Scientist: The target is a ribosomal protein eL8/eL30/eS12/Gadd45 domain-containing protein from a Clostridia bacterium: MIKQLWSNYENNLLKSPLKKIEALIGFATKAGKVVSGDQAVKAKLRHGTVRLLILAEDASQEITEYYCFKGLELGIPVIVSGTKLELGLAAGKSQRAVIGIMDKGFASSILKQVRENVVMD

The starting binder is an antibody Fv: VH: QVQLVQSGAEVKKPGASVKVSCKASGYTFTSYGISWVRQAPGQGLEWMGWILPSSGKTSYNQKLQGRVTMTTDTSTSTAYMELRSLRSDDTAVYYCARGSEDTYYSLAYWGQGTLVTVSS VL: DIVMTQSPDSLAVSLGERATINCKSSQSHLDSNNQKIDVTWYQQKPGQPPKLLIYWTDMRDSGVPDRFSGSGSGTDFTLTISSLQAEDVAVYYCQSYGNGTITFGQGTKLEIK

The two are predicted to dock like this:
Amino acid sequence: MIKQLWSNYENNLLKSPLKKIEALIGFATKAGKVVSGDQAVKAKLRHGTVRLLILAEDASQEITEYYCFKGLELGIPVIVSGTKLELGLAAGKSQRAVIGIMDKGFASSILKQVRENVVMD
Amino acid sequence: QVQLVQSGAEVKKPGASVKVSCKASGYTFTSYGISWVRQAPGQGLEWMGWILPSSGKTSYNQKLQGRVTMTTDTSTSTAYMELRSLRSDDTAVYYCARGSEDTYYSLAYWGQGTLVTVSS
Amino acid sequence: DIVMTQSPDSLAVSLGERATINCKSSQSHLDSNNQKIDVTWYQQKPGQPPKLLIYWTDMRDSGVPDRFSGSGSGTDFTLTISSLQAEDVAVYYCQSYGNGTITFGQGTKLEIK
Repeated sequence: MIKQLWSNYENNLLKSPLKKIEALIGFATKAGKVVSGDQAVKAKLRHGTVRLLILAEDASQEITEYYCFKGLELGIPVIVSGTKLELGLAAGKSQRAVIGIMDKGFASSILKQVRENVVMD
Repeated sequence: QVQLVQSGAEVKKPGASVKVSCKASGYTFTSYGISWVRQAPGQGLEWMGWILPSSGKTSYNQKLQGRVTMTTDTSTSTAYMELRSLRSDDTAVYYCARGSEDTYYSLAYWGQGTLVTVSS
Repeated sequence: DIVMTQSPDSLAVSLGERATINCKSSQSHLDSNNQKIDVTWYQQKPGQPPKLLIYWTDMRDSGVPDRFSGSGSGTDFTLTISSLQAEDVAVYYCQSYGNGTITFGQGTKLEIK
């Protein structure tokens, strides 16, 4: 029941082309403020502070439902940006279904980019 | 811009029900939850619950469980809060509110409030 | 559940002086997830809905004057108005979130001395 409701909720996640935020993800990664990958993000949620979750558009249904539920439970915003390959590359890693932003400033800056009207590249 | 416009003041007798509406505009209604918060005269803020318009999922303040129902009509971008079995201590201003883009629980946008008076 | 307790219940401060409002949470972390508690602050003027001031303990919402600042950690949180203006007369609320619920402090009334 709850997982089914979260699956419907996930269809309304804010989505953004990775290009809008990849530079900010890169800066956050260089600053040591990114955690990437399902296991590492889960561990950080237990033992640290995560300010923003970014899911790959091709993440599995199980992964997507889990992080949407955790985001709501913990009050952490969840957005969708890029494929697993693209998201991993932005974080300096191989394919990643999920990354976490641990810094308030980077998280706020990324969210601002996602909600702004498109500026042509 | 984001606006939340609520229905007008209501006067009710004990035992009755009230249903307050909250019409949203200036954003994608199904992308954000709506919280309801009430404030008795001269008192503080009391969170009543929230609803997610995309799924209909709700979470209610345990104190009000069983008397409150929150719904939405996505075709009109309107949220509703119904409070049943009214008592005199339910006299309050009822607000709807939406979370900010940065956090779900920081209520950045508020309706103007709806006074509900419960008296015999 | 998290309980948020504000102090003082009311205070009077002279124009241009510093006002300090405290908020104490009953716990420093969300239960089983070990995420730290963050605090949100609201301003409410008579006859108006609350207005968001501070979120994530110390981040000002857009358009909030820089004389408002938030700080704190663990269980102890503070809203500071560095130089009180006449338009700052209001009731101030702190707020936490956890496990799908929002909890407000009881409010602090701020007046001009």

Where do they meet?

Colleague: The heavy chain (HC) lies against target L5, Y9, L72, G75, S108, L111 and R115, and the light chain (LC) against V50, R51, K70, L72 through G75, K104 and A107. Numbering is sequential along each chain, and residues without HC or LC belong to the target. All structures and binding effects here come from a prediction model's assessment of the interface, not from measurement.

Scientist: Take HC Y32→R, HC S55→T and HC Y104→R together. The first tyrosine has no steady contact, the serine touches L5, and the second tyrosine rests on G75.

Colleague: The design is predicted to bind more weakly than the start. It has no reliable pose, so no single mutation can be blamed.

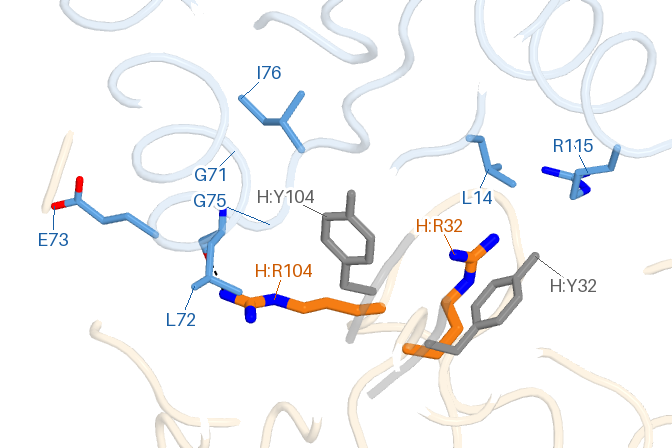
HC Y104→R and HC Y32→R near target L14, L72, G75 and R115, with old side chains gray, new ones orange and target residues blue. The close-ups each come from a single predicted structure, whose polar contacts are dashed; the text follows the consensus of the predictions, so the two can differ.

Scientist: What about LC Y97→S? This CDR-L3 tyrosine hydrogen-bonds to the L72 backbone and lies against L74 and G75.

Colleague: Predicted binding is weaker, and the placement is uncertain. Serine keeps a hydroxyl but probably cannot reach that backbone or cover the same surface.

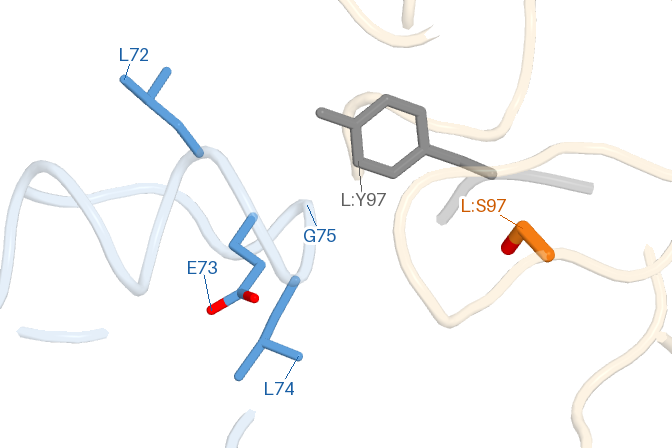
LC Y97→S with target L72, E73, L74 and G75.

Scientist: And HC Y104→T alone, at the CDR-H3 contact with G75?

Colleague: It is predicted to bind more weakly, with no dependable pose. Glycine leaves room for a partner's side chain, and threonine may be too short and polar to fill it.

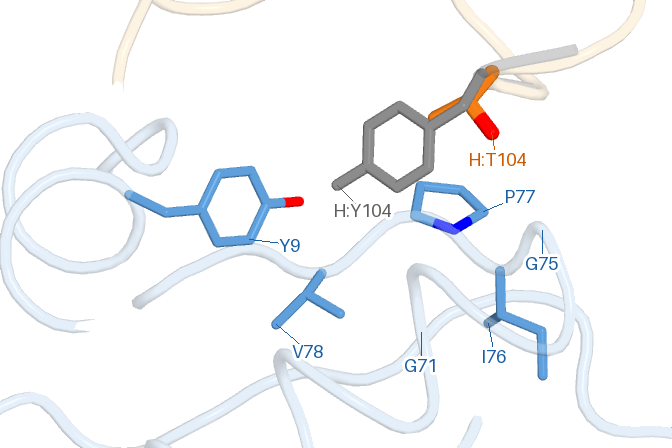
HC Y104→T with target Y9, G75, I76 and P77.

Scientist: Suppose we combine HC T30→V, HC Y104→S and LC Y97→W. The threonine grazes N12, and both tyrosines meet G75.

Colleague: Much weaker binding is predicted. The pose is unresolved, though disturbing both partners of G75 is a plausible cause.

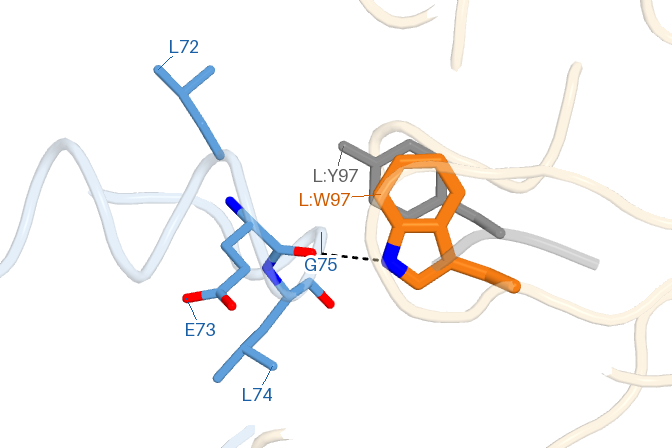
LC Y97→W with target L72, E73, L74 and G75.

Scientist: HC W50, in CDR-H2, sits against L72. What does HC W50→L do?

Colleague: That design is expected to bind more weakly and has no trustworthy pose. Leucine is also hydrophobic, so the broad ring itself may matter, for packing or for supporting nearby loops.

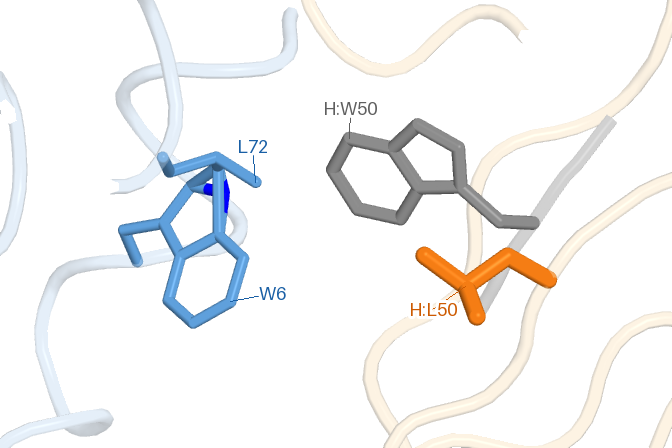
HC W50→L with target W6 and L72.

Scientist: How about HC W50→A, HC K57→W and LC M59→Q? The original residues touch L72, L5 and K104, respectively.

Colleague: Together they are predicted to bind far more weakly, with no clear placement. Losing the HC W50 ring could contribute, but the effects cannot be separated.

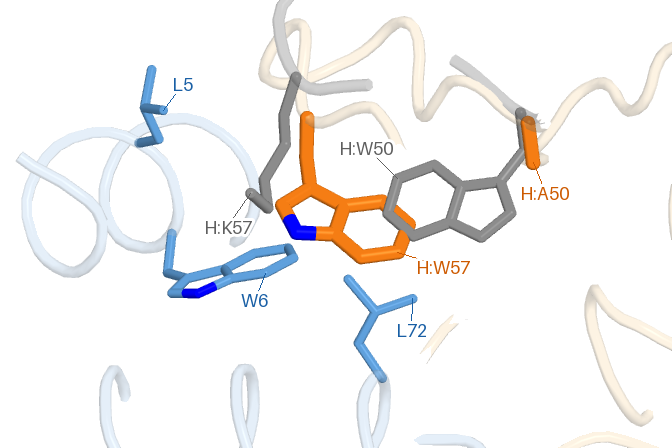
HC K57→W and HC W50→A, laid onto the earlier design's pose, with target L5, W6 and L72.

Scientist: Consider HC E101→W, LC Q35→F and LC W56→E. The glutamate touches R115, and the glutamine hydrogen-bonds to the V50 backbone. The tryptophan lies against R51, K104 and A107, with its backbone bonded to K104.

Colleague: The prediction is much weaker binding, without a settled pose. Phenylalanine cannot hydrogen-bond as glutamine does, and glutamate offers no ring for basic side chains to lie on, but either explanation is a guess.

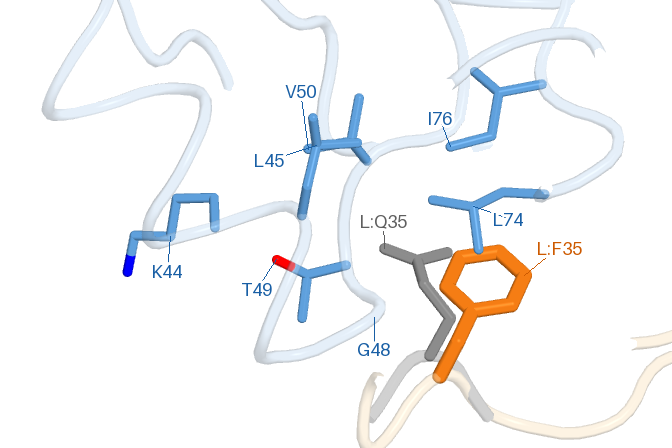
LC Q35→F with target L45, G48, T49 and V50.

Scientist: What happens with HC K57→I, replacing the CDR-H2 lysine against L5?

Colleague: It is predicted to bind more tightly and replaces the start as the running best. The isoleucine contacts W6, Y9 and L72, a hydrophobic patch that probably suits it better than a charged residue. HC Y32 gains a hydrogen bond to R115 and HC S55 reaches Y9, while HC W50 loses L72 and LC N33 loses L74.

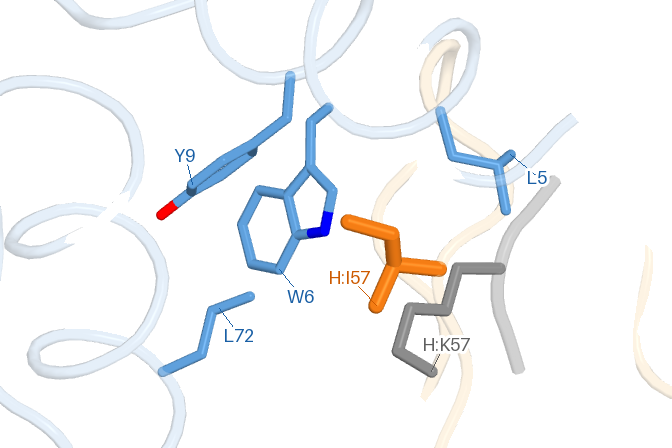
HC K57→I with target L5, W6, Y9 and L72.

Scientist: On that background, add HC G99→T, LC K36→R and LC G100→Q. Only LC G100 touches the target, lightly, at L72 and E73.

Colleague: Predicted binding tightens, so all three enter the running best. LC Q100 settles against L72, LC R36 brushes H47, G48 and T49, and HC T99 has no steady contact. HC Y104 trades a hydrogen bond to the L72 backbone for one to Y9 and gains G71 and I76. Added packing may help, but no mutation is tested alone.

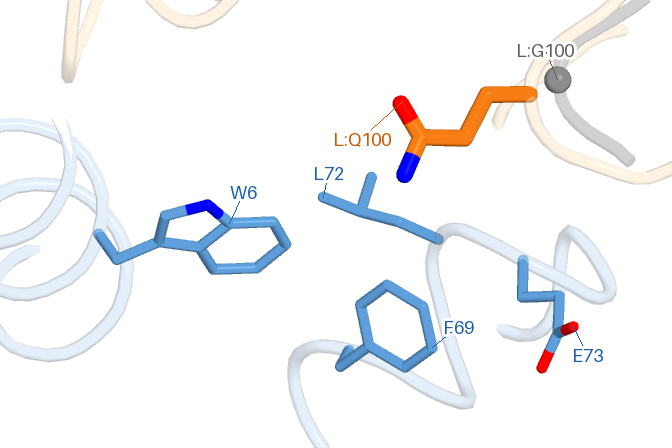
LC G100→Q with target W6, F69, L72 and E73.

Scientist: HC Y104 now lies against G71, L72, G75, I76 and P77, and hydrogen-bonds to Y9 and the V78 backbone. What about HC Y104→L?

Colleague: This design is predicted to bind more tightly and becomes the running best. Leucine gives up those bonds and G71, keeps the other packing, and forms a backbone-to-backbone hydrogen bond with G75. LC Q35 also regains contact with V50. Given threonine's result on the starting design, the spot seems to favor nonpolar bulk over a hydroxyl.

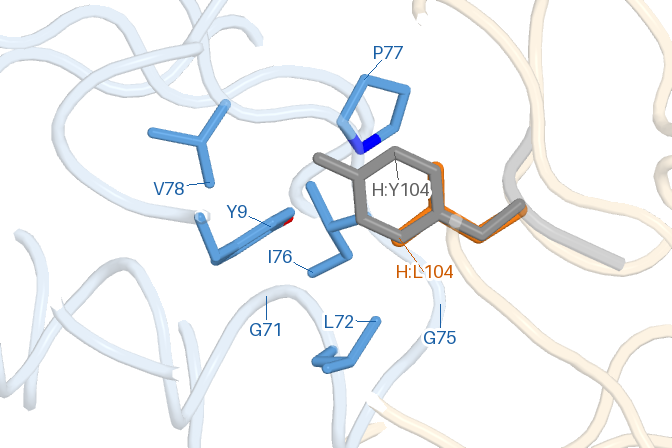
HC Y104→L with target Y9, L72, G75, I76, P77 and V78.

Scientist: And HC T28→L, where the CDR-H1 threonine just brushes M120?

Colleague: Predicted binding is essentially unchanged, so the running best keeps threonine. Leucine finds no steady partner, suggesting this edge position contributes little.

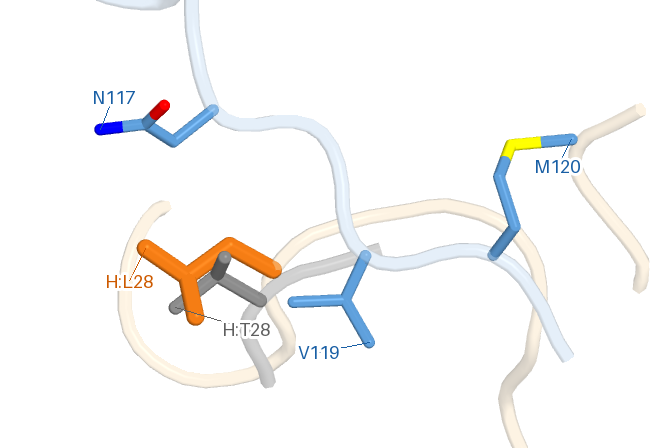
HC T28→L with target N117, V119 and M120.

Scientist: LC N99, in CDR-L3, shares a backbone-to-backbone hydrogen bond with E73. How does LC N99→I fare?

Colleague: It is predicted to bind far more weakly. Isoleucine touches E73, but the bond disappears, and HC L104 loses I76 and P77 despite some gains elsewhere. Asparagine tolerates backbone shapes that a beta-branched residue resists, so the side chain may be what permits that bond.

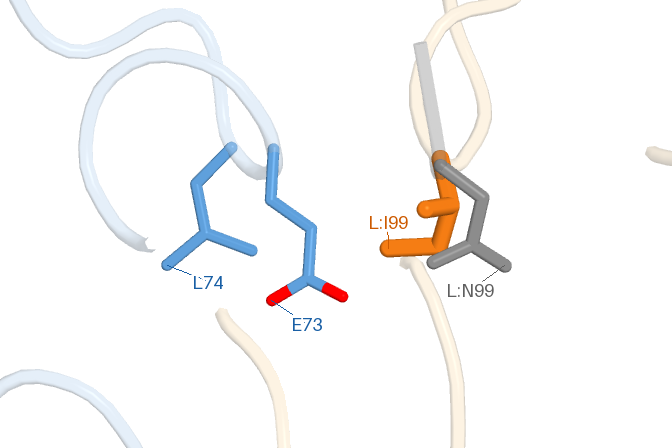
LC N99→I with target E73 and L74.

Scientist: Take HC S55→K, LC Y97→A and LC G98→R. The serine now touches N8 and Y9, the tyrosine still holds L72, L74 and G75, and the glycine grazes E73.

Colleague: Expected binding is much weaker. The lysine keeps only N8, the alanine has no steady contact, and the arginine still only grazes E73. HC L104 loses its bond to G75, although HC Y105 gains one to the L72 backbone. Removing the tyrosine is a likely contributor, given the serine result there.

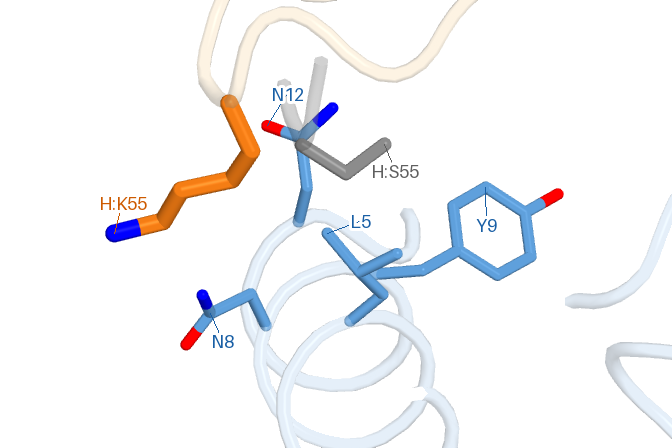
HC S55→K with target L5, N8, Y9 and N12.

Scientist: LC D31, in CDR-L1, sits near the like-charged E73. What does LC D31→S do?

Colleague: The design is predicted to bind about as tightly, and the running best stands. Serine removes the charge pairing but makes no steady contact. Any repulsion may be small, perhaps screened by water.

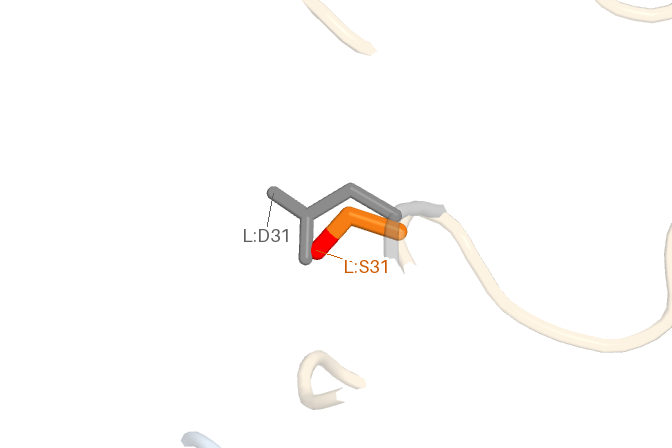
LC D31→S, with no target residue close enough to draw.

Scientist: What of HC S31→D, LC Y55→H and LC Y97→R? The serine skims L14, R115, V118 and M120, framework LC Y55 skims S108, and LC Y97 meets L72, L74 and G75.

Colleague: Far weaker binding is predicted, and no pose is convincing. That fits a need for LC Y97, without isolating it.

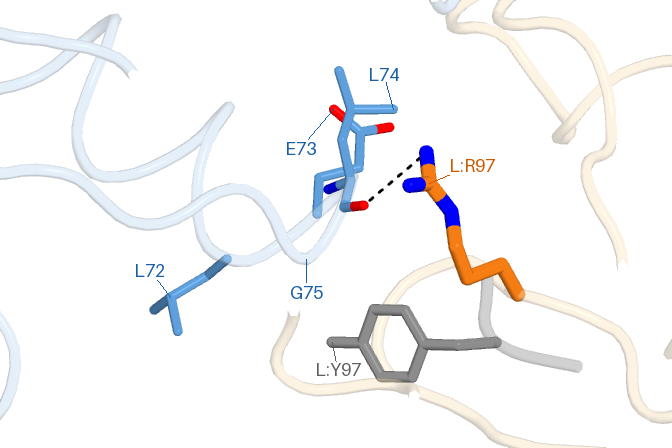
LC Y97→R with target L72, E73, L74 and G75.

Scientist: And HC S55→M alone, against N8 and Y9?

Colleague: It is predicted to bind more weakly. Methionine keeps both contacts, but HC I57 loses W6, so the longer side chain may nudge CDR-H2 out of place.

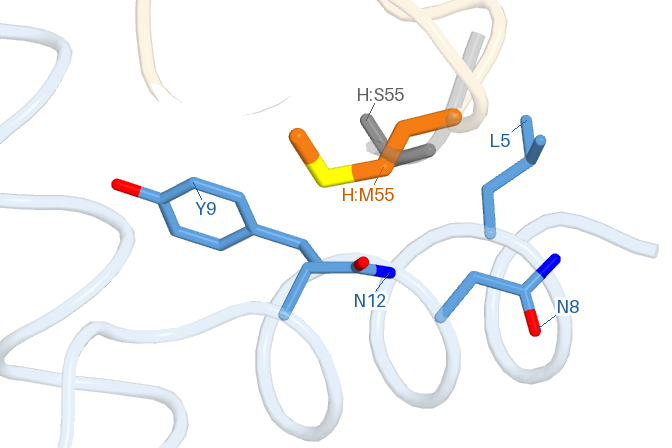
HC S55→M with target L5, N8, Y9 and N12.

Scientist: Which design comes out best overall?

Colleague: The one carrying HC K57→I, HC G99→T, HC Y104→L, LC K36→R and LC G100→Q. It has a confidently modelled interface and is predicted to bind far more tightly than the start.

Its sequence is: VH: QVQLVQSGAEVKKPGASVKVSCKASGYTFTSYGISWVRQAPGQGLEWMGWILPSSGITSYNQKLQGRVTMTTDTSTSTAYMELRSLRSDDTAVYYCARTSEDTLYSLAYWGQGTLVTVSS VL: DIVMTQSPDSLAVSLGERATINCKSSQSHLDSNNQRIDVTWYQQKPGQPPKLLIYWTDMRDSGVPDRFSGSGSGTDFTLTISSLQAEDVAVYYCQSYGNQTITFGQGTKLEIK

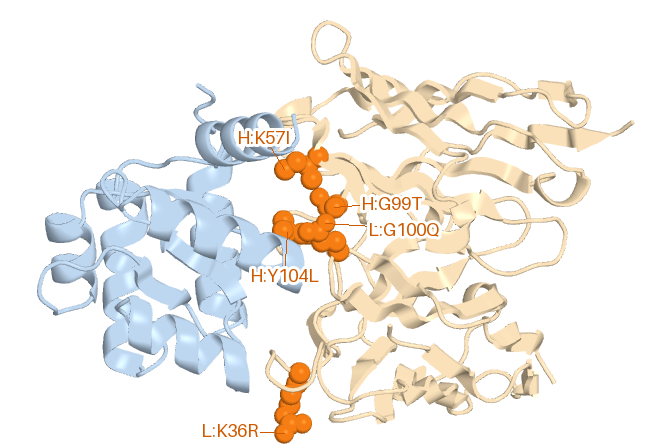
The whole final complex, with the target pale blue, the binder pale orange and side chains that differ from the start as orange spheres.

Scientist: So what does this target want from a binder?

Colleague: The predictions favor medium-sized aliphatic side chains on two patches: HC I57 on L5, W6 and Y9, and HC L104 on L72, G75, I76 and P77. They also favor keeping the rings of HC W50 and LC Y97 beside L72, asparagine at LC 99 for the backbone bond with E73, and a small serine at HC 55.

Around that core, LC D38 and LC D58 form salt bridges with R51 and K104, LC W56 lies against both, LC Q35 bonds to the V50 backbone, HC D102 to S108, and HC Y32 to R115. None of these is tested alone.

The predictions argue against shrinking HC W50 or LC Y97, a short polar residue at HC 104, a long one at HC 55, and isoleucine at LC 99. The mutations at HC 28 and LC 31 make little predicted difference.